# Designing a minibinder for a DUF3889 protein

The target is a DUF3889 domain-containing protein from Bacillaceae.

Target sequence: MKKYFVSFMLMLALFINFQELGHAQQADYEKYGRIAMAVVKADFPNDPVRDYEYLGRKKIDNTKVEDGFRFKVQENNQLFFVTIRVNHDLTNNKLLSLTVEAQKQ

Starting binder: EKRKVYIKVSKPGVTDKEFLKLAIVRAMLRQLGLIKSGTISYDEKEKALYVEAEVDANEDLDEALKELYEKLANDEDFQKFLEEI

Predicted starting complex, target first:
């Protein structure tokens, strides 16, 4: 059962990579999703990530955008959300800021 | 009690790799209970990466940050992950 869930998460991550094809503003969000996942795994190394969702891109100004990623993380038998927001510059692809917000119930 | 903690990287290559490295150090500090939360940001004026986090007023994080940063710089698994980004 847990093996299939991990496989499902890997398949879901690949599927998200295909959803934003063909739009220049969205070309890099896959990279930032992988960065966000790495941060979540570092924050919660013993808690499996059961799901994640791309929250979309918010324009900050003409060259800066924010990509949001929400992760469903399992601690023991309870689930909680971790939201990662990544600000980056479209002209040079530099990371500008990253925030981590965990919402436990 | 909350205060900001600033880590100046002596020469930030303005790269995702340096940003991610600091993001992982922040996560390790949180796991150790040394900070509660944090935002990682690049300051264009100072040309430095920094962490804004909540800490106890008397915590000295500089030694811990330096040690964790150096540990990641020597971690082969982390270096392999950086090459894949």

None of these binders has been made or tested, so every structure and binding effect described here is a prediction.

## The binder's first helix

What happens when the binder's Ile24, in its first helix, is mutated to Val? The design ranks higher and becomes the incumbent. Both side chains rest against the target's Ala42, but with Val the binder shifts. In its second strand, Ile40 now packs against the target's Leu98, and Tyr42 packs against and hydrogen-bonds to the target's Lys94. The smaller residue may let that strand settle closer.

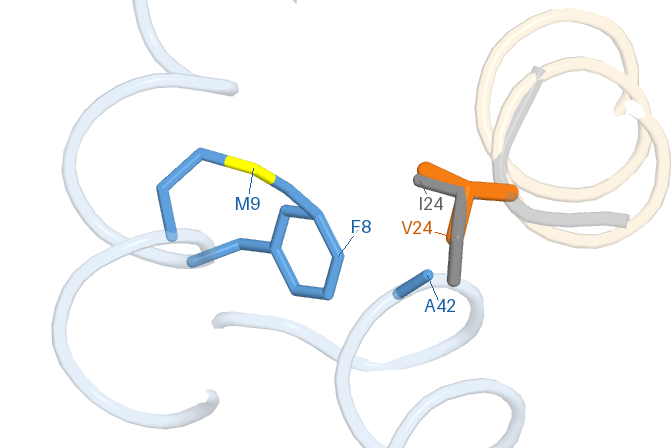
Ile24 to Val near the target's Phe8, Met9 and Ala42, with the old side chain gray, the new one orange and target residues blue. These views use one predicted model apiece and draw its polar contacts as dashes; the discussion ignores those that don't recur across predictions.

How does Phe19 to Tyr, in the same helix, fare? It is a far poorer predicted binder. Phe19 lies against the target's Leu95, Leu96, Ser97 and Leu98, whereas the Tyr variant cannot be placed on the target with confidence. This leucine-rich patch probably accommodates the added hydroxyl poorly.

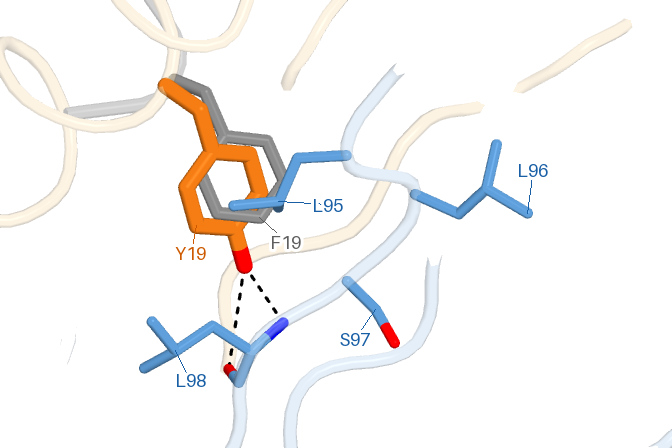
Phe19 to Tyr, with the target's Leu95, Leu96, Ser97 and Leu98.

What about Ala27 to Gly and Gln31 to Asn in this helix, together with Ser37 to Asn in a loop? The combination comes out ahead in the prediction, and all three are carried forward. The pose shifts, and Gly27 only grazes the target's Ala42 and Asp43, where Ala27 had packed. The binder's residue 31 stays against the target's Pro45 while its hydrogen bond moves from the target's backbone at Ala42 to that at Asp43. Residue 37 has no lasting target contact in either form. No single mutation can take the credit.

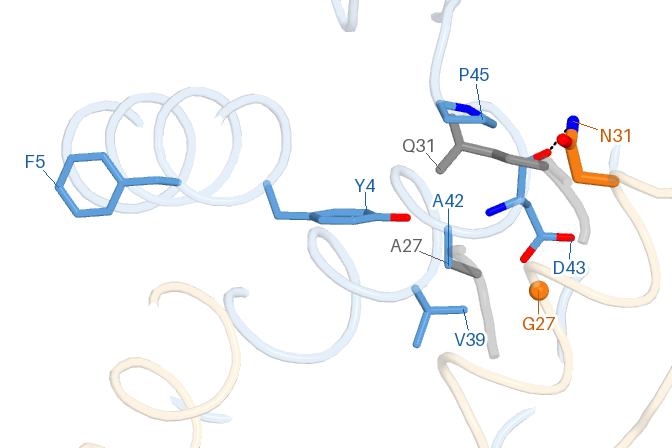
Gln31 to Asn and Ala27 to Gly near the target's Val39, Ala42, Asp43 and Pro45.

## Polar and nonpolar contacts along the helices

How does the incumbent respond to Asp16 to Asn in the first helix, Ile40 to Phe in the second strand and Glu84 to Asp in the third helix? The variant ranks lower. Asn16 keeps a hydrogen bond to the target's Leu95 backbone and adds one to its Asn93 backbone, but loses the salt bridge with its Lys31. Phe40 packs against the target's Ser97 and Leu98 without the former backbone hydrogen bond to Leu98. Asp84 hardly reaches the target's Arg34, with which Glu84 formed a salt bridge. Any of these losses could contribute.

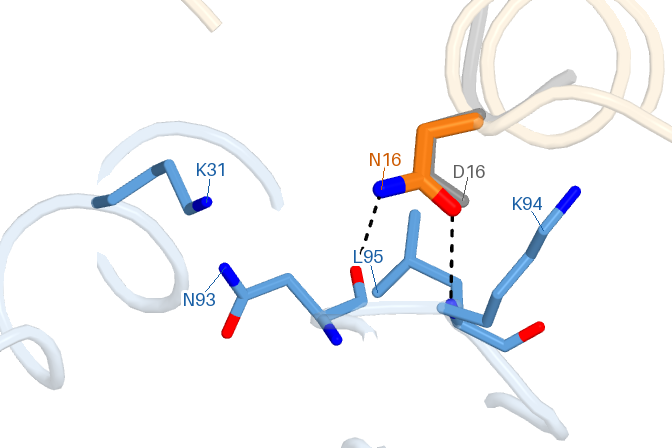
Asp16 to Asn, with the target's Lys31, Asn93, Lys94 and Leu95.

What does mutating the binder's Asn31 to Glu do? The result is expected to be a much weaker binder. Contact with the target's Pro45 survives, but the hydrogen bond to its Asp43 backbone disappears, and the binder shifts, losing packing at Phe19, Arg26 and Arg30. Asn and Gln both have an amide that can donate a hydrogen bond. Charged Glu has no such donor and may also be repelled by the target's Asp43.

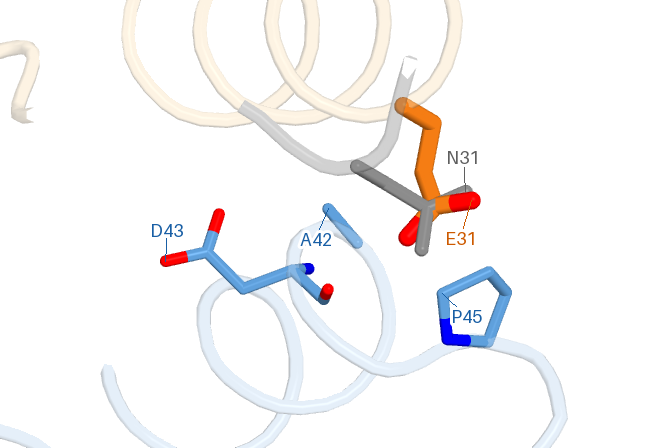
Asn31 to Glu, with the target's Ala42, Asp43 and Pro45.

Where does Leu20 to Gln, also in the first helix, leave the design? It falls far behind in the prediction. Leu20 only brushes the target's Ile35, yet with Gln no reliable binding arrangement emerges. So light a contact does not explain the drop, though a long polar side chain may be ill suited to this nonpolar neighbor.

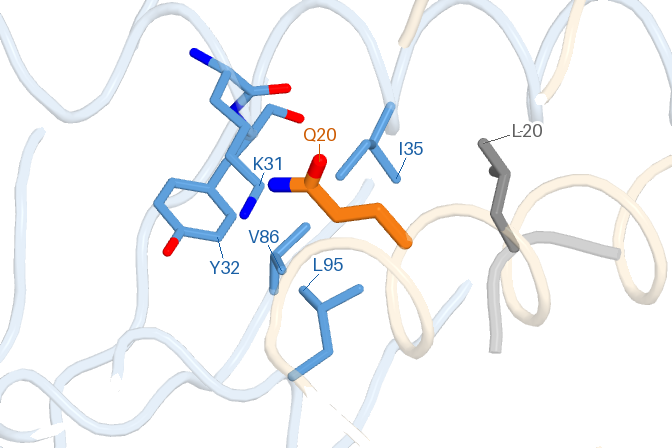
Leu20 to Gln, laid onto the earlier pose near the target's Lys31, Tyr32, Ile35 and Leu95.

What follows from mutating Asp16 to Trp? The design ranks much lower. Trp spreads over the target's Lys31, Tyr32, Ile35 and Leu95, but gives up Asp16's salt bridge to Lys31 and its hydrogen bond to the Leu95 backbone. The binder's Phe19, Arg30 and Ile40 also lose packing. Broader contact apparently cannot replace those polar interactions.

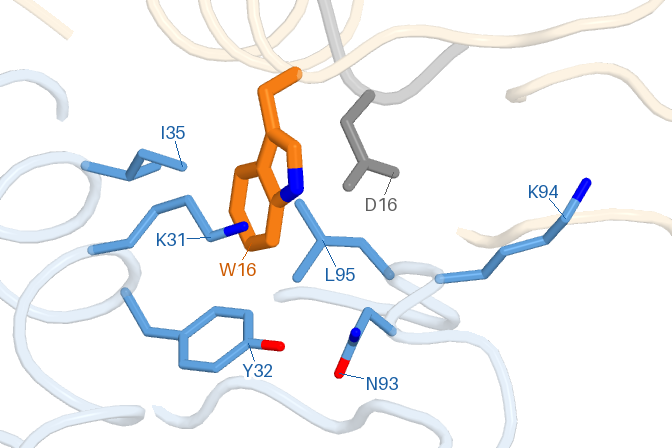
Asp16 to Trp among the target's Lys31, Tyr32, Ile35 and Leu95.

## Around the target's loops and the binder's third helix

How do Val9 to Met in the first strand, Val14 to Pro in a loop and Asp77 to Glu in the third helix fare together? They make a poorer predicted binder. Residue 9 has no persistent target contact before or after, while Glu77 gains one with the target's Phe15. Pro14 loses Val14's backbone hydrogen bond to the target's Lys94, and the binder's Tyr42 stops packing there too. Proline lacks a backbone NH and restricts the chain, making it a plausible cause, but it was not tried alone.

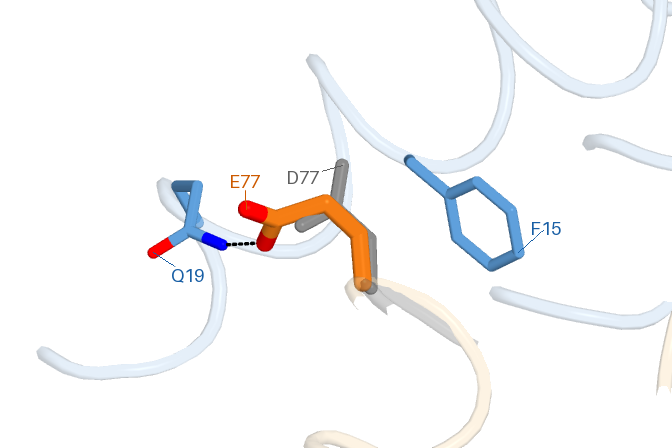
Asp77 to Glu, with the target's Phe15 and Gln19.

And what of Asp16 to Ala? This is expected to be a far weaker binder. The pose shifts, and Ala makes only glancing contact with the target's Leu95, with neither the hydrogen bond to that backbone nor the salt bridge to the target's Lys31. Since a small and a large nonpolar residue both fare badly here, Asp's carboxylate seems to matter more than bulk.

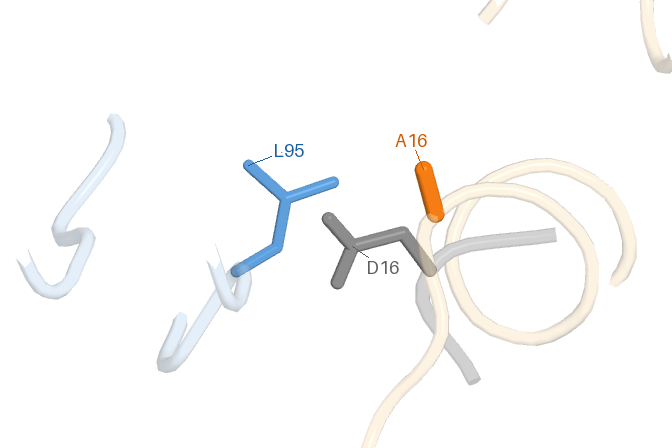
Asp16 to Ala beside the target's Leu95.

What is the effect of Phe19 to Trp? The variant comes out far behind in the prediction. Trp still packs against the target's Leu95, Ser97 and Leu98, but not its Leu96. The binder's Asp16 loses its hold on the target's Leu95, and the binder's Thr39 leaves the target's Thr99. The larger ring probably pushes neighboring contacts out of place.

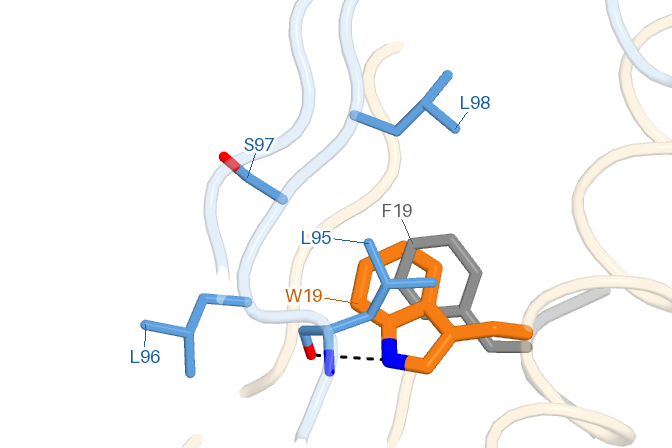
Phe19 to Trp, with the target's Leu95, Leu96, Ser97 and Leu98.

How does the third helix take Glu84 to Gln? The design ranks lower. The salt bridge with the target's Arg34 dwindles to a faint touch, and the pose shifts. Gln is nearly the same size as Glu but uncharged, which suggests that this incumbent benefits from the charge pairing.

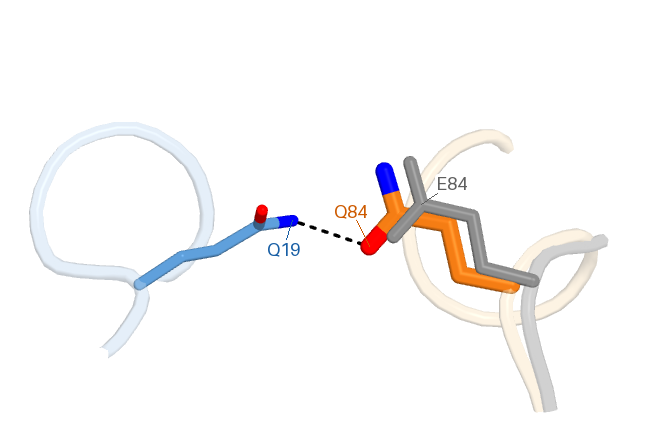
Glu84 to Gln near the target's Gln19.

What happens when Arg26, in the first helix, becomes His? The variant is a much poorer predicted binder. Arg26 forms a salt bridge with the target's Asp43 and packs against its Val100; His loses the first and scarcely touches the second. The binder's Arg30 also loses its hydrogen bond to the Asp43 backbone. Shorter and mostly neutral, His probably lacks both the reach and the charge this site favors.

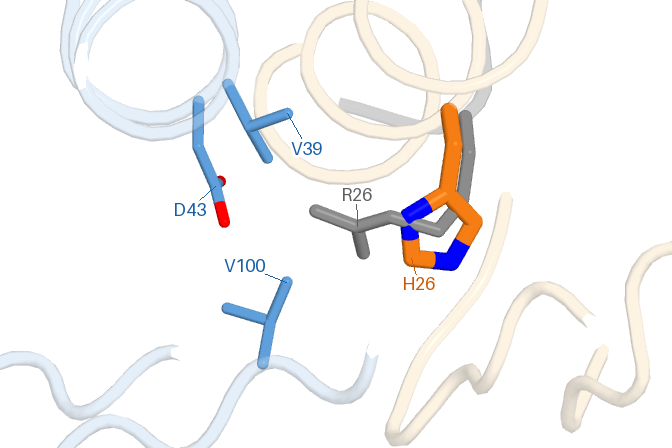
Arg26 to His, with the target's Val39, Asp43 and Val100.

What comes of Asp75 to Leu, in a binder loop? It ranks far lower. Neither residue makes sustained contact with the target, so direct contacts do not explain the result. The pose does shift: the binder's Asn31 gains a hydrogen bond to the target's Ala42 backbone, but Arg26 and Ile40 lose packing and Glu84 loses its salt bridge. Asp75 may help hold the binder's own shape.

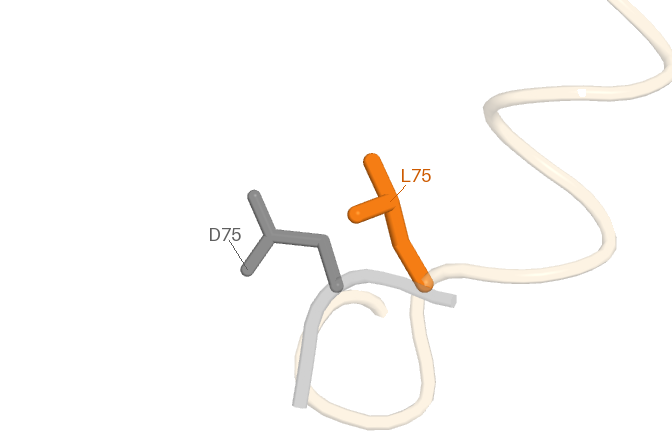
Asp75 to Leu, with no target residue close enough to be drawn.

## Near the target's Ile35 and Arg34

How does Leu20 to Ala compare with the incumbent? It is a better predicted binder and takes over as the incumbent. Although smaller, Ala packs against the target's Ile35, which Leu only skimmed. The binder's Phe81 now reaches Ile35 too, and its Val24 moves from the target's Ala42 to Ala38. Taken with the Gln result, this suggests that a small nonpolar residue lets the surfaces nest more closely.

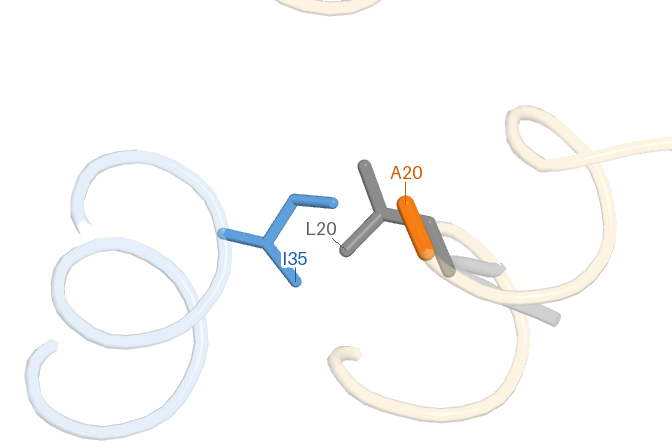
Leu20 to Ala beside the target's Ile35.

With Ala20 in place, what does Phe19 to Tyr do? It again ranks much lower. The pose shifts, and Tyr packs against the target's Ile35 and Leu95, abandoning the stretch from Leu96 to Leu98 that Phe covered. The binder's Val14 and Asp16 lose their hydrogen bonds to the target's Lys94 and Leu95. Trimming the neighboring residue does not appear to make a hydroxyl welcome.

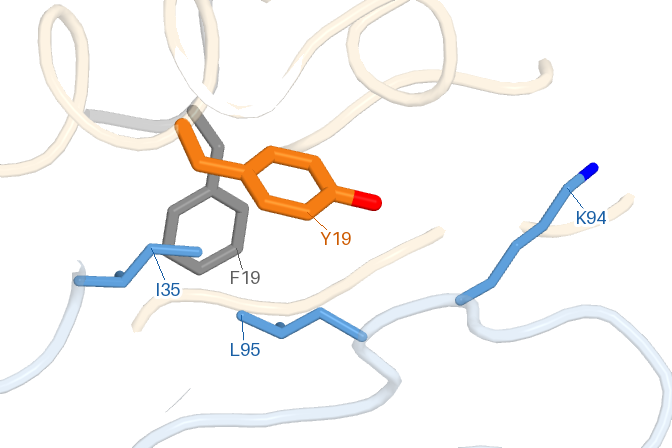
Phe19 to Tyr, with the target's Ile35, Lys94 and Leu95.

What about Asp16 to Glu, Arg26 to Ser and Ile40 to Arg in one trial? Together they come out far behind in the prediction, and the model finds no dependable pose. The mutations disturb Asp16's salt bridge to the target's Lys31, Arg26's to its Asp43 and Ile40's packing against its Leu98. Their effects cannot be separated, so the trial does not show whether Glu alone would serve at position 16.

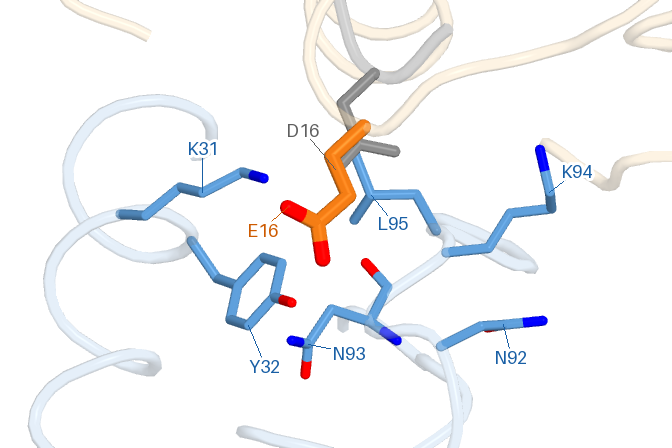
Asp16 to Glu, laid onto the earlier pose near the target's Lys31, Asn93, Lys94 and Leu95.

How does Glu84 to Ser fare? It ranks about level with the incumbent, which stays in place. In this incumbent Glu84 makes only slight contact with the target's Arg34, so unlike in the Gln trial there is no salt bridge to lose. Ser hydrogen-bonds to Arg34, but without a clear predicted gain.

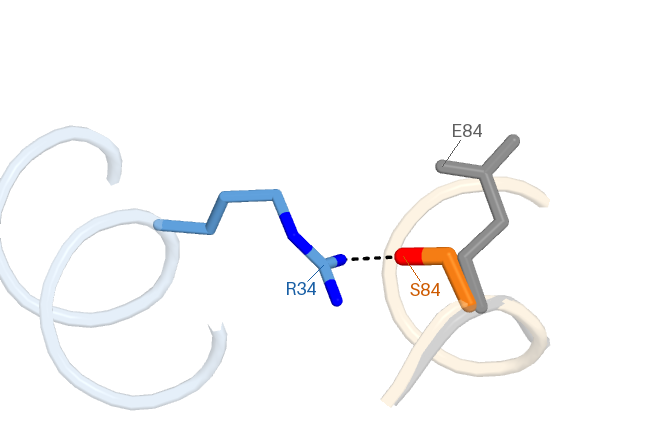
Glu84 to Ser beside the target's Arg34.

## What this target favors

The best design carries Leu20 to Ala, Ile24 to Val, Ala27 to Gly, Gln31 to Asn and Ser37 to Asn. It ranks far higher than the starting binder, and its interface is predicted with confidence.

Final binder: EKRKVYIKVSKPGVTDKEFAKLAVVRGMLRNLGLIKNGTISYDEKEKALYVEAEVDANEDLDEALKELYEKLANDEDFQKFLEEI

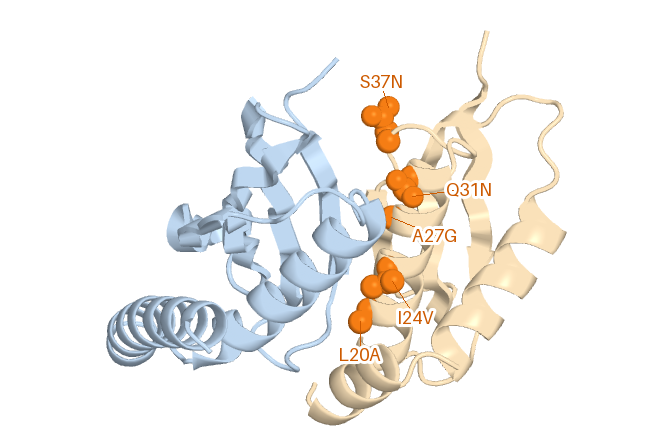
The final complex, with the target pale blue, the binder pale orange and side chains that differ from the start as orange spheres.

The predictions favor an interface carried largely by the binder's first helix. Phe19 covers the target's Leu95 to Leu98, where neither Tyr nor Trp substitutes. Asp16 pairs with the target's Lys31 and bonds to its Leu95 backbone. Arg26 and Arg30 supply long, positive side chains for the target's Asp43, with the binder's neutral Asn31 alongside. Small nonpolar residues, Ala20 and Val24, suit the target's helix at Ile35 and Ala38, where the binder's Phe81 also packs.

The best design also keeps backbone hydrogen bonds from the binder's Val14, Ile40 and Tyr42 to the target's Lys94, Leu98 and Leu96, respectively. Binder position 84 appears more forgiving once Ala20 is present.

In the binder, the predictions argue against Ala or Trp at 16, a larger ring at 19, Gln at 20, His at 26 and a negative charge at 31. They also favor keeping Asp75 over Leu, even though it has no lasting contact with the target.